Design review of a minibinder against a bacterial tyrosine-type recombinase/integrase

A helical valine offers a small hydrophobic foothold on the largely polar site examined here, with a loop on one side and a lysine one turn along its helix. The site belongs to a bacterial tyrosine-type recombinase/integrase, possibly a single domain of it, and the binder is a 63-residue miniprotein. All structures and binding outcomes here come from computation, not experiment.

Target sequence: MEEVKQLFAAVDNLKHLVLLETAYSAGLRVSELVHLKPHHIESDPSRMLIRVEQGKGKKDRYTILSHKLLEDLRSYWRKYRPENWLFPGQKPENHLSTVSVHKAFTLAKKKPV

Starting binder sequence: MKLSEKSKEFFESILEKKKEENGFDFYFDEDDDLEIEGGDHSKSTEKFLMKMKDIVDEIKEKQ

The two are predicted to dock like this:
């Protein structure tokens, strides 16, 4: 609990903070994370799920959308207004690369605990 | 921890050439961190890009 708070407190970039929080909270692979779209966040109170598309011909999988994560995703949404990808790059038609996400995780992990 | 304009231009010249060959895009964010866009990079492209991000970070620390 304390380590998770320290990890998030060390991240200055809101997009990177929400990326890390989403991955940690929902147990997502980095490849799954960068392919999330806004409609994959199913925030109806009776569902509270994240839908993860698995690729051509494969069934989607679901993981839990925590209330804490949803709160932070709403703050993220107000600032970034993502349309196509949940985590776009500078161009809205592009998602962030897994390279950028892996680097963000590496930097966050180097903070003292 | 800003990158000089000359350093940015140097990295941009290298990265523009490579993006034409390898199907990624890139930008420097508001903190001058190198960010990569797009998916489906080859293993060798990922390795190159990770190294480039490391070099950018090192230069930012020295400036």

In the starting model, the binder's second strand pairs with the target loop through backbone hydrogen bonds, from Ile36 to target Ser97 and from the nearby Gly38 to target His95. The first strand lies against target Gly89, Gln90 and Lys91, while the second helix covers the valine, Val99, and its neighbour Lys103. Each round makes one change to the running best, beginning with this design.

Round 1 concerns K53F, in the binder's second helix, and predicted binding improves. Lys53 rests against target Lys103, whereas Phe53 touches both Lys103 and Val99, and binder His41 now reaches Val99 too. The ring probably helps by covering the valine and by removing a positive charge from beside the target lysine. K53F is carried forward.

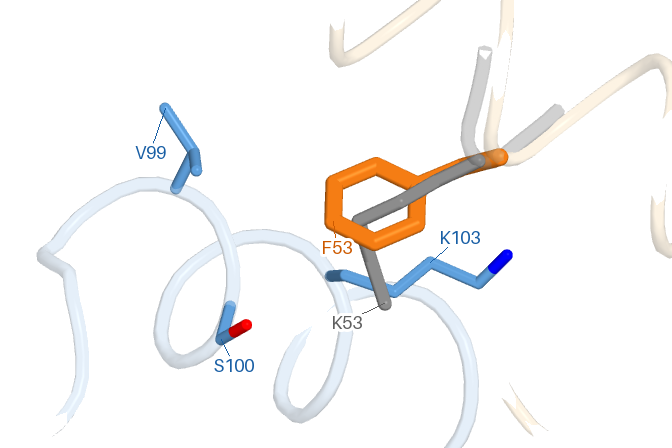
K53F is shown with target Val99, Ser100 and Lys103, with the old side chain gray, the new one orange and target residues blue. These views use one predicted model apiece and draw its polar contacts as dashes; the discussion ignores those that don't recur across predictions.

If E37D, in the second strand, is tested, it is expected to come out far behind the running best. Glu37 lies against target Gly89 and Asn94 and hydrogen bonds to Asn94 and the backbone of Gln90 and Lys91. With Asp37, the binder has no reliable placement. Since the charge is unchanged, the likely problem is that a side chain one carbon shorter cannot reach the same partners.

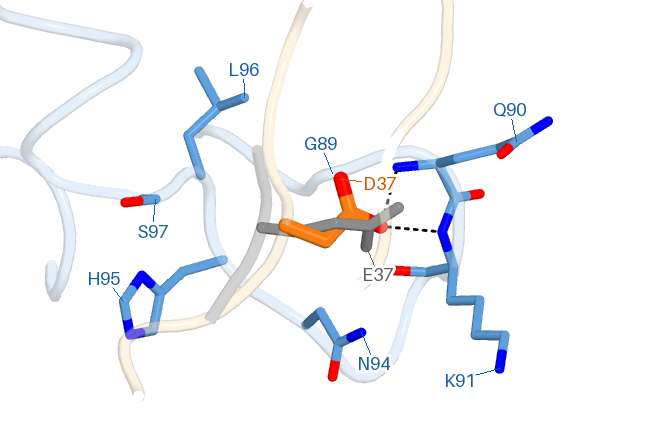
E37D is shown with target Gly89, Gln90, Lys91 and Asn94 through Ser97.

With L49K installed in the second helix, the design is predicted to be a far inferior binder. Leu49 only grazes target Val99, yet the lysine variant cannot be positioned with confidence. So slight a contact does not explain the loss. The leucine may help hold the binder's helix against its strands, a job poorly suited to a charged residue.

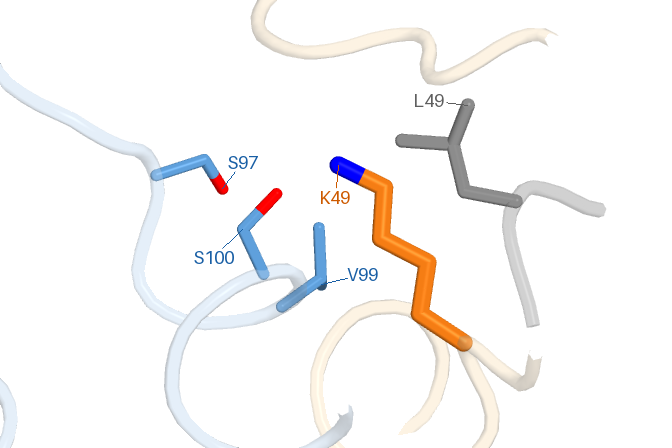
L49K, laid onto the earlier design's pose, is shown with target Ser97, Val99 and Ser100.

The I36G variant is set against the running best, and its computed binding is far weaker. Ile36, in the second strand, uses its backbone to hydrogen bond with target Ser97 and Ser100 while fitting against Ser97 and Val99. The glycine variant yields no trustworthy complex. Glycine could make the same backbone bonds, so the likely costs are lost hydrophobic bulk and a floppier strand.

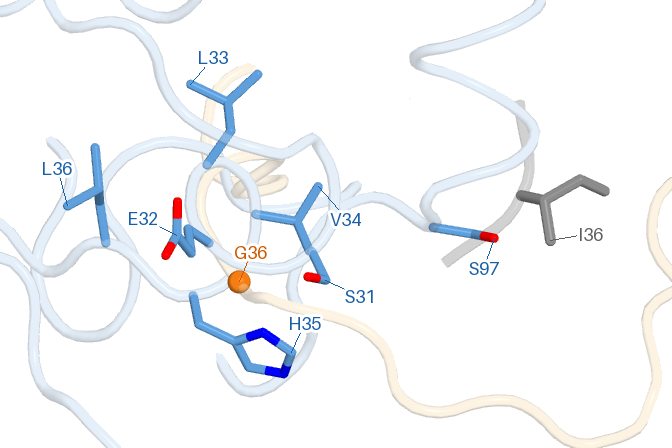
I36G, laid onto the earlier design's pose, is shown with target Ser31 through Leu36 and Ser97.

In terms of predicted binding, E37Y makes the design inferior to the running best. The strand gives up Glu37's hydrogen bonds to target Gln90, Lys91 and Asn94, and Tyr37 instead leans on Pro88, Gly89, His95 and Leu96. Binder Glu35 gains a salt bridge to target Lys15, but binder Asp25 loses its bridge to Lys91 and binder Tyr27 leaves Gly89. The ring's packing apparently repays only part of what is lost.

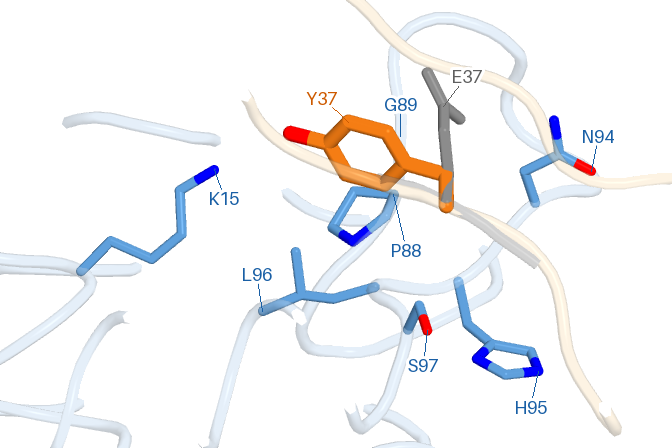
E37Y is shown with target Lys15, Pro88, Gly89 and Asn94 through Ser97.

Round 6 concerns F53Y, and predicted binding worsens sharply. Phe53 sits on target Val99 and Lys103, but with tyrosine on the helix the bound arrangement becomes uncertain. The only added group is a hydroxyl, which may crowd the site or become buried without a hydrogen bond partner.

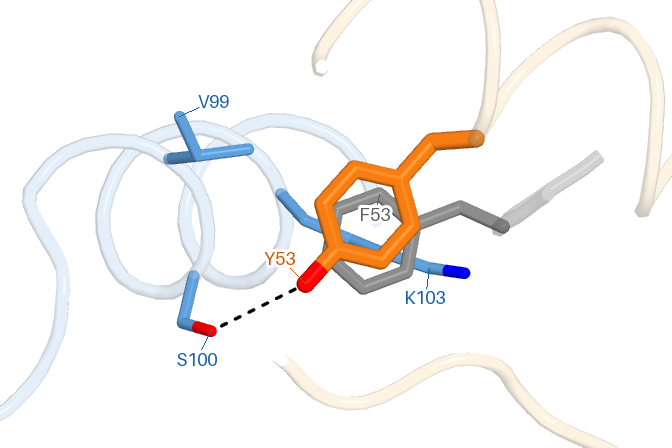
F53Y is shown with target Val99, Ser100 and Lys103.

If Y27R, in the first strand, is tested, the prediction is that it will trail the running best. Tyr27 contacts target Gly89 and Gln90, while Arg27 keeps only Gln90. Binder Glu35 also loses its hydrogen bonds to target His16 and Ser100. A flat ring probably suits the exposed backbone at a glycine better than a flexible, charged chain does. A potentially repulsive approach between binder Lys19 and target Lys91 disappears, but does not rescue the change.

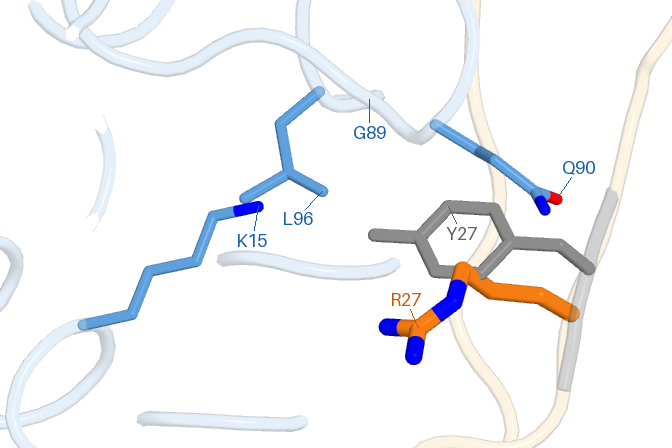
Y27R is shown with target Lys15, Gly89, Gln90 and Leu96.

With E35P installed, the design is expected to bind far less well. Glu35 hydrogen bonds from the second strand to target His16 and Ser100, and the proline variant finds no convincing fit. Proline cannot make those side-chain bonds, and it may also distort the strand just where it begins to pair with the target.

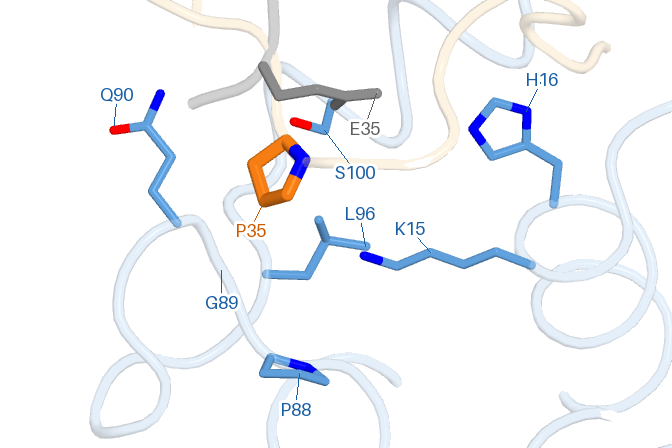
E35P is shown with target residues including Lys15, His16, Leu96 and Ser100.

The D25E variant is set against the running best, and its modelled binding is about the same. Either acid at this first-strand position forms a salt bridge with target Lys91, whose flexibility presumably accommodates the extra length. Binder Lys19 is no longer close to that lysine, with no evident benefit. Asp25 stays.

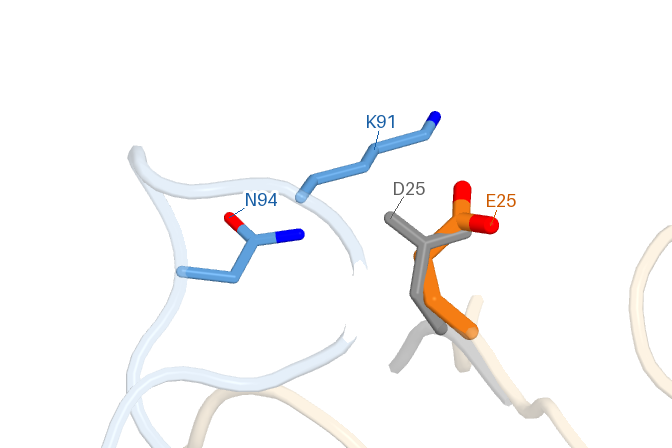
D25E is shown with target Lys91 and Asn94.

For binding the target, G38W is predicted to leave the design behind the running best. Trp38, in the loop after the second strand, keeps the glycine's backbone hydrogen bond to target His95 and adds contact with Asn94. These contacts do not account for the decline. The loop may need a backbone shape that glycine adopts more easily.

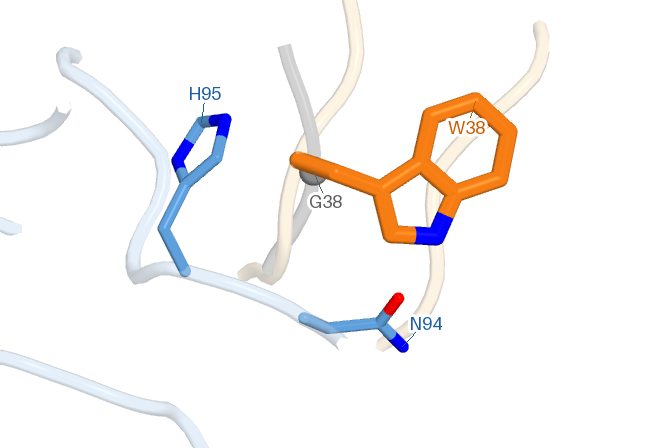
G38W is shown with target Asn94 and His95.

Round 11 concerns D33Y, and predicted binding improves greatly. Asp33, in the second strand, has no lasting contact with the target. Tyr33 lies against target Asn13, His16 and Leu107 and hydrogen bonds to Asp12, while binder Asp31 gains a hydrogen bond to Asn13. The tyrosine seems to extend the interface onto an unused patch, where its broad ring and polar tip suit a mixed surface. D33Y is carried forward alongside K53F.

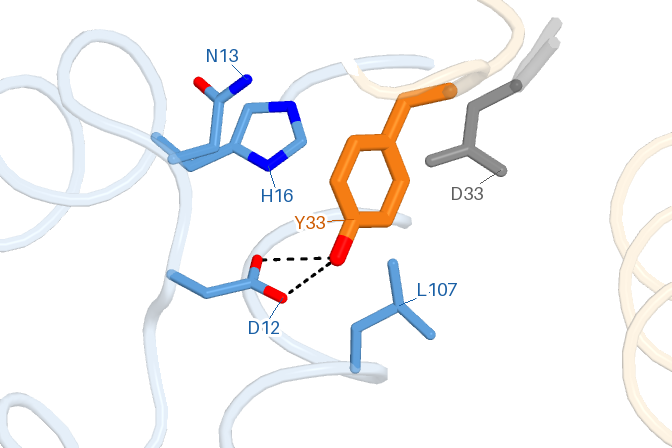
D33Y is shown with target Asp12, Asn13, His16 and Leu107.

If F53Q is tested, it is expected to fall far behind the running best. Gln53 still reaches target Lys103 from the second helix, but loses the phenylalanine's contact with Val99. Together with the lysine and tyrosine results, this suggests that the position needs a fully nonpolar side chain over the valine, and that being uncharged is not enough.

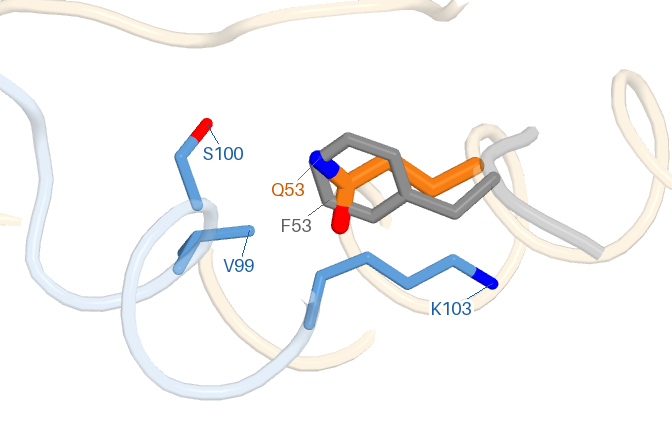
F53Q is shown with target Val99, Ser100 and Lys103.

With D29T installed in the first strand, the design is modelled as an inferior binder. Asp29 hydrogen bonds to target Asn13, while Thr29 makes no persistent contact. Binder Glu30 and Glu35 also lose hydrogen bonds to target Tyr80 and Ser100, respectively, and binder Tyr33 slips off Asn13. The aspartate may therefore help seat this whole end of the strand pair.

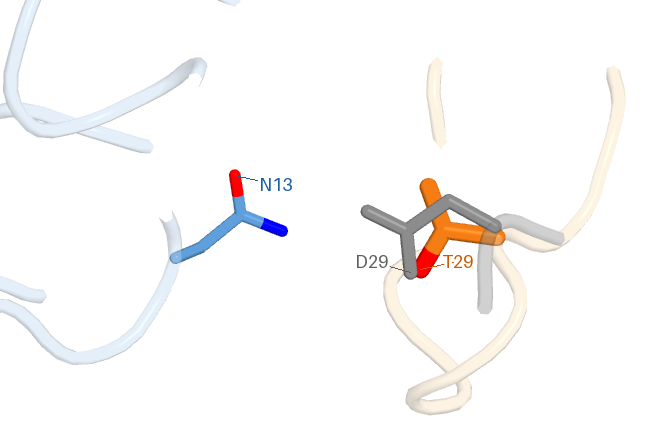
D29T is shown with target Asn13.

The H41M variant is compared with the running best, and its computed binding is essentially level. His41, in the loop before the second helix, hydrogen bonds to target Ser97 and touches both Ser97 and Val99. Met41 keeps only the valine contact, while the backbone of binder Ile36 gains a hydrogen bond to Ser97. The gain may offset the loss, and His41 stays.

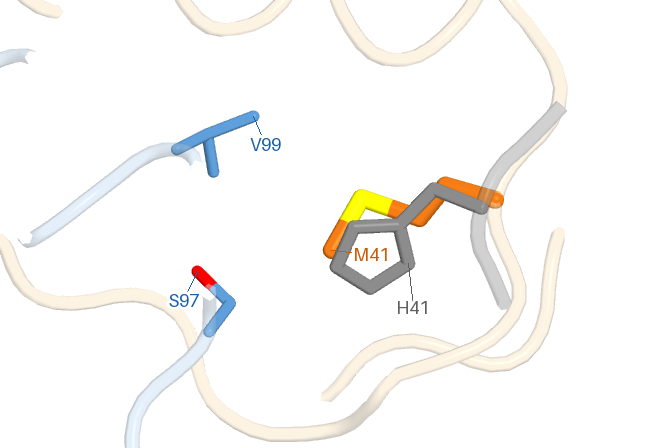
H41M is shown with target Ser97 and Val99.

In terms of predicted binding, D57Y makes the design inferior to the running best. Asp57, in the second helix, forms a salt bridge with target Lys103. Tyr57 trades it for packing against Lys103 and Leu107. Pairing with the lysine's charge appears to be worth more here than covering extra surface.

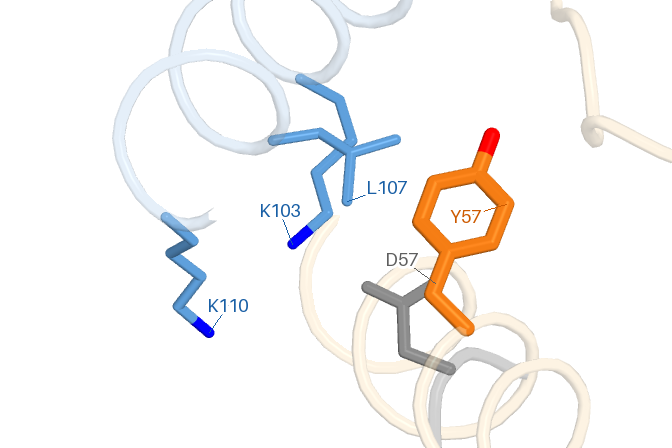
D57Y is shown with target Lys103, Leu107 and Lys110.

Round 16 concerns E12K, in the binder's first helix, and predicted binding improves. Neither Glu12 nor Lys12 holds a contact with the target. Elsewhere, binder Asp29 gains a salt bridge to target Lys15, and binder Glu30 and Glu35 settle against target Lys79 and Lys15, respectively. The charge reversal may subtly reposition the binder's acidic strands, though the contacts do not establish how. E12K is carried forward with K53F and D33Y.

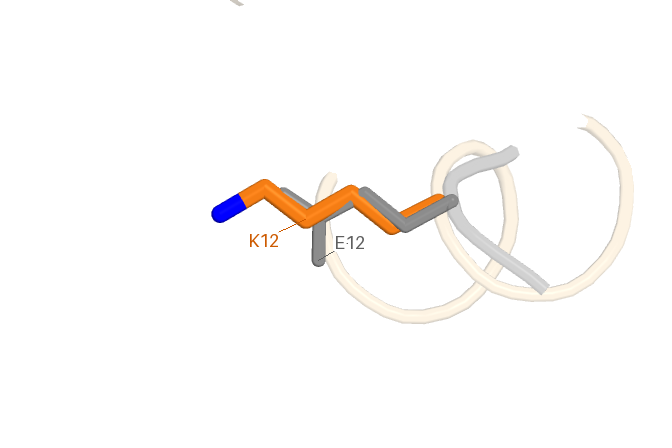
E12K is shown with no target residue close enough to be drawn.

If Y33T is tested, it is predicted to come out far behind the running best. Tyr33 hydrogen bonds to target Asp12 and covers Asn13, His16 and Leu107, whereas Thr33 merely brushes His16. Binder Asp29 loses its salt bridge to target Lys15, and binder Asp25 and Glu30 lose packing against target Lys91 and Lys79. Threonine generally suits a strand, but like aspartate it seems too short to span this patch.

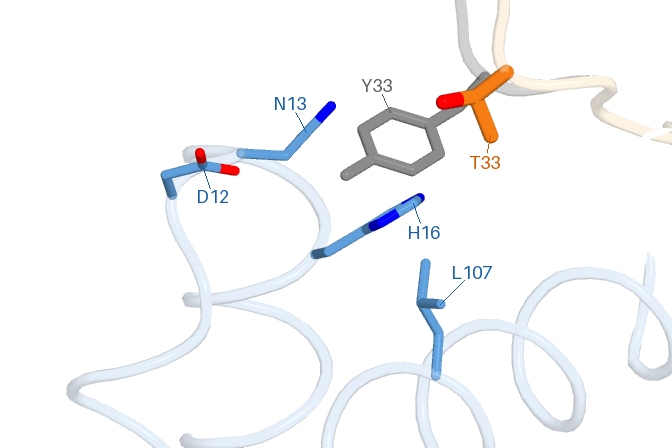
Y33T is shown with target Asp12, Asn13, His16 and Leu107.

With E37M installed, the design is expected to be a much poorer binder. Glu37 now nestles against target Gly89, Gln90 and Asn94, hydrogen bonding to Asn94 and the Gln90 backbone. The methionine variant has no dependable bound position. Methionine offers reach without a carboxylate and aspartate the reverse, so this strand position probably needs both, with tyrosine's broad ring only a partial substitute.

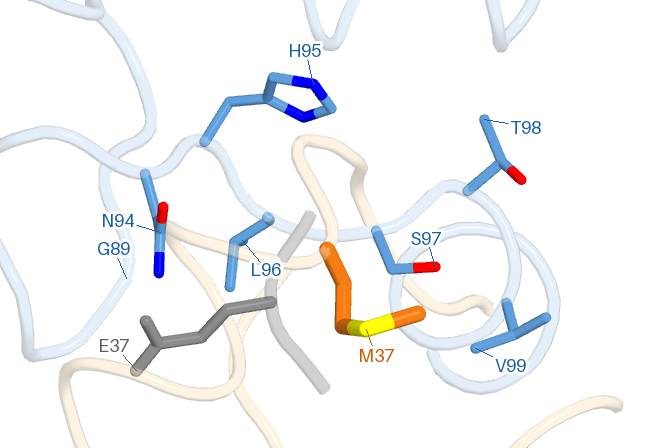
E37M, laid onto the earlier design's pose, is shown with target Gly89 and Asn94 through Val99.

The G38K variant is set against the running best, and its modelled binding is weaker. The backbone of Gly38 hydrogen bonds to target His95 and Ser97, while Lys38 loses these bonds and only contacts Asn94. Binder Asp25 also loses its packing on target Lys91 and its hydrogen bond to Asn94. Since tryptophan keeps the His95 bond and still falls behind, the shared problem may be having a side chain in this spot in the loop at all.

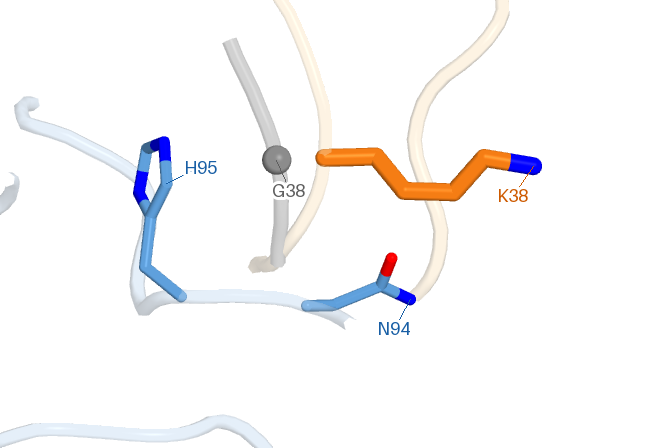
G38K is shown with target Asn94 and His95.

The best design overall combines E12K, D33Y and K53F. It is predicted to bind far better than the starting design, and its interface is modelled with confidence.

Final binder sequence: MKLSEKSKEFFKSILEKKKEENGFDFYFDEDDYLEIEGGDHSKSTEKFLMKMFDIVDEIKEKQ

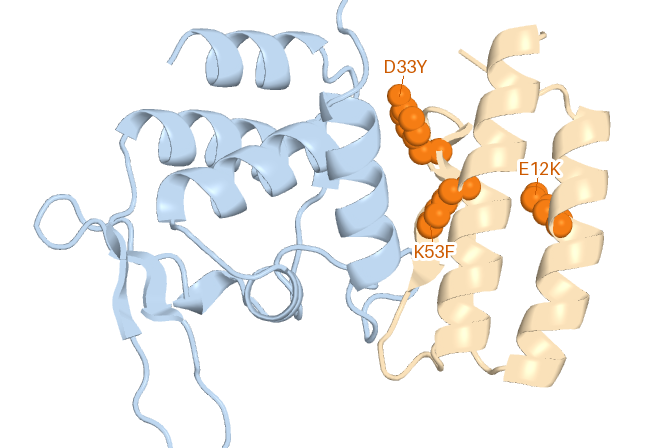
The final complex is shown with the target pale blue, the binder pale orange and the side chains changed by E12K, D33Y and K53F as orange spheres.

The predictions favor a binder whose second strand pairs with the target's His95 to Ser97 stretch and carries specific side chains along it. Binder position 35 suits a glutamate facing target Lys15, His16 and Ser100, and position 36 a branched hydrophobic residue against Val99. Position 37 does best with glutamate's length and hydrogen bonding, and position 38 with glycine. Aromatic residues add to this core: tyrosine at binder position 33 for the mixed patch around target His16 and Leu107, and phenylalanine at 53 for Val99. Binder Tyr27 supplies a flat face for target Gly89.

Around these, the predictions favor acids facing the target's lysines, with binder Asp29 near Lys15 and Asp57 near Lys103. Binder position 25 accepts either acid, position 41 accepts histidine or methionine, and lysine at 12 appears to help indirectly. The changes to avoid in the binder are polar groups at 53, short side chains at 33, proline or glycine in the middle of the pairing strand, a charge in place of Leu49, and rings that gain surface at the cost of the polar bonds made by Glu37 or Asp57.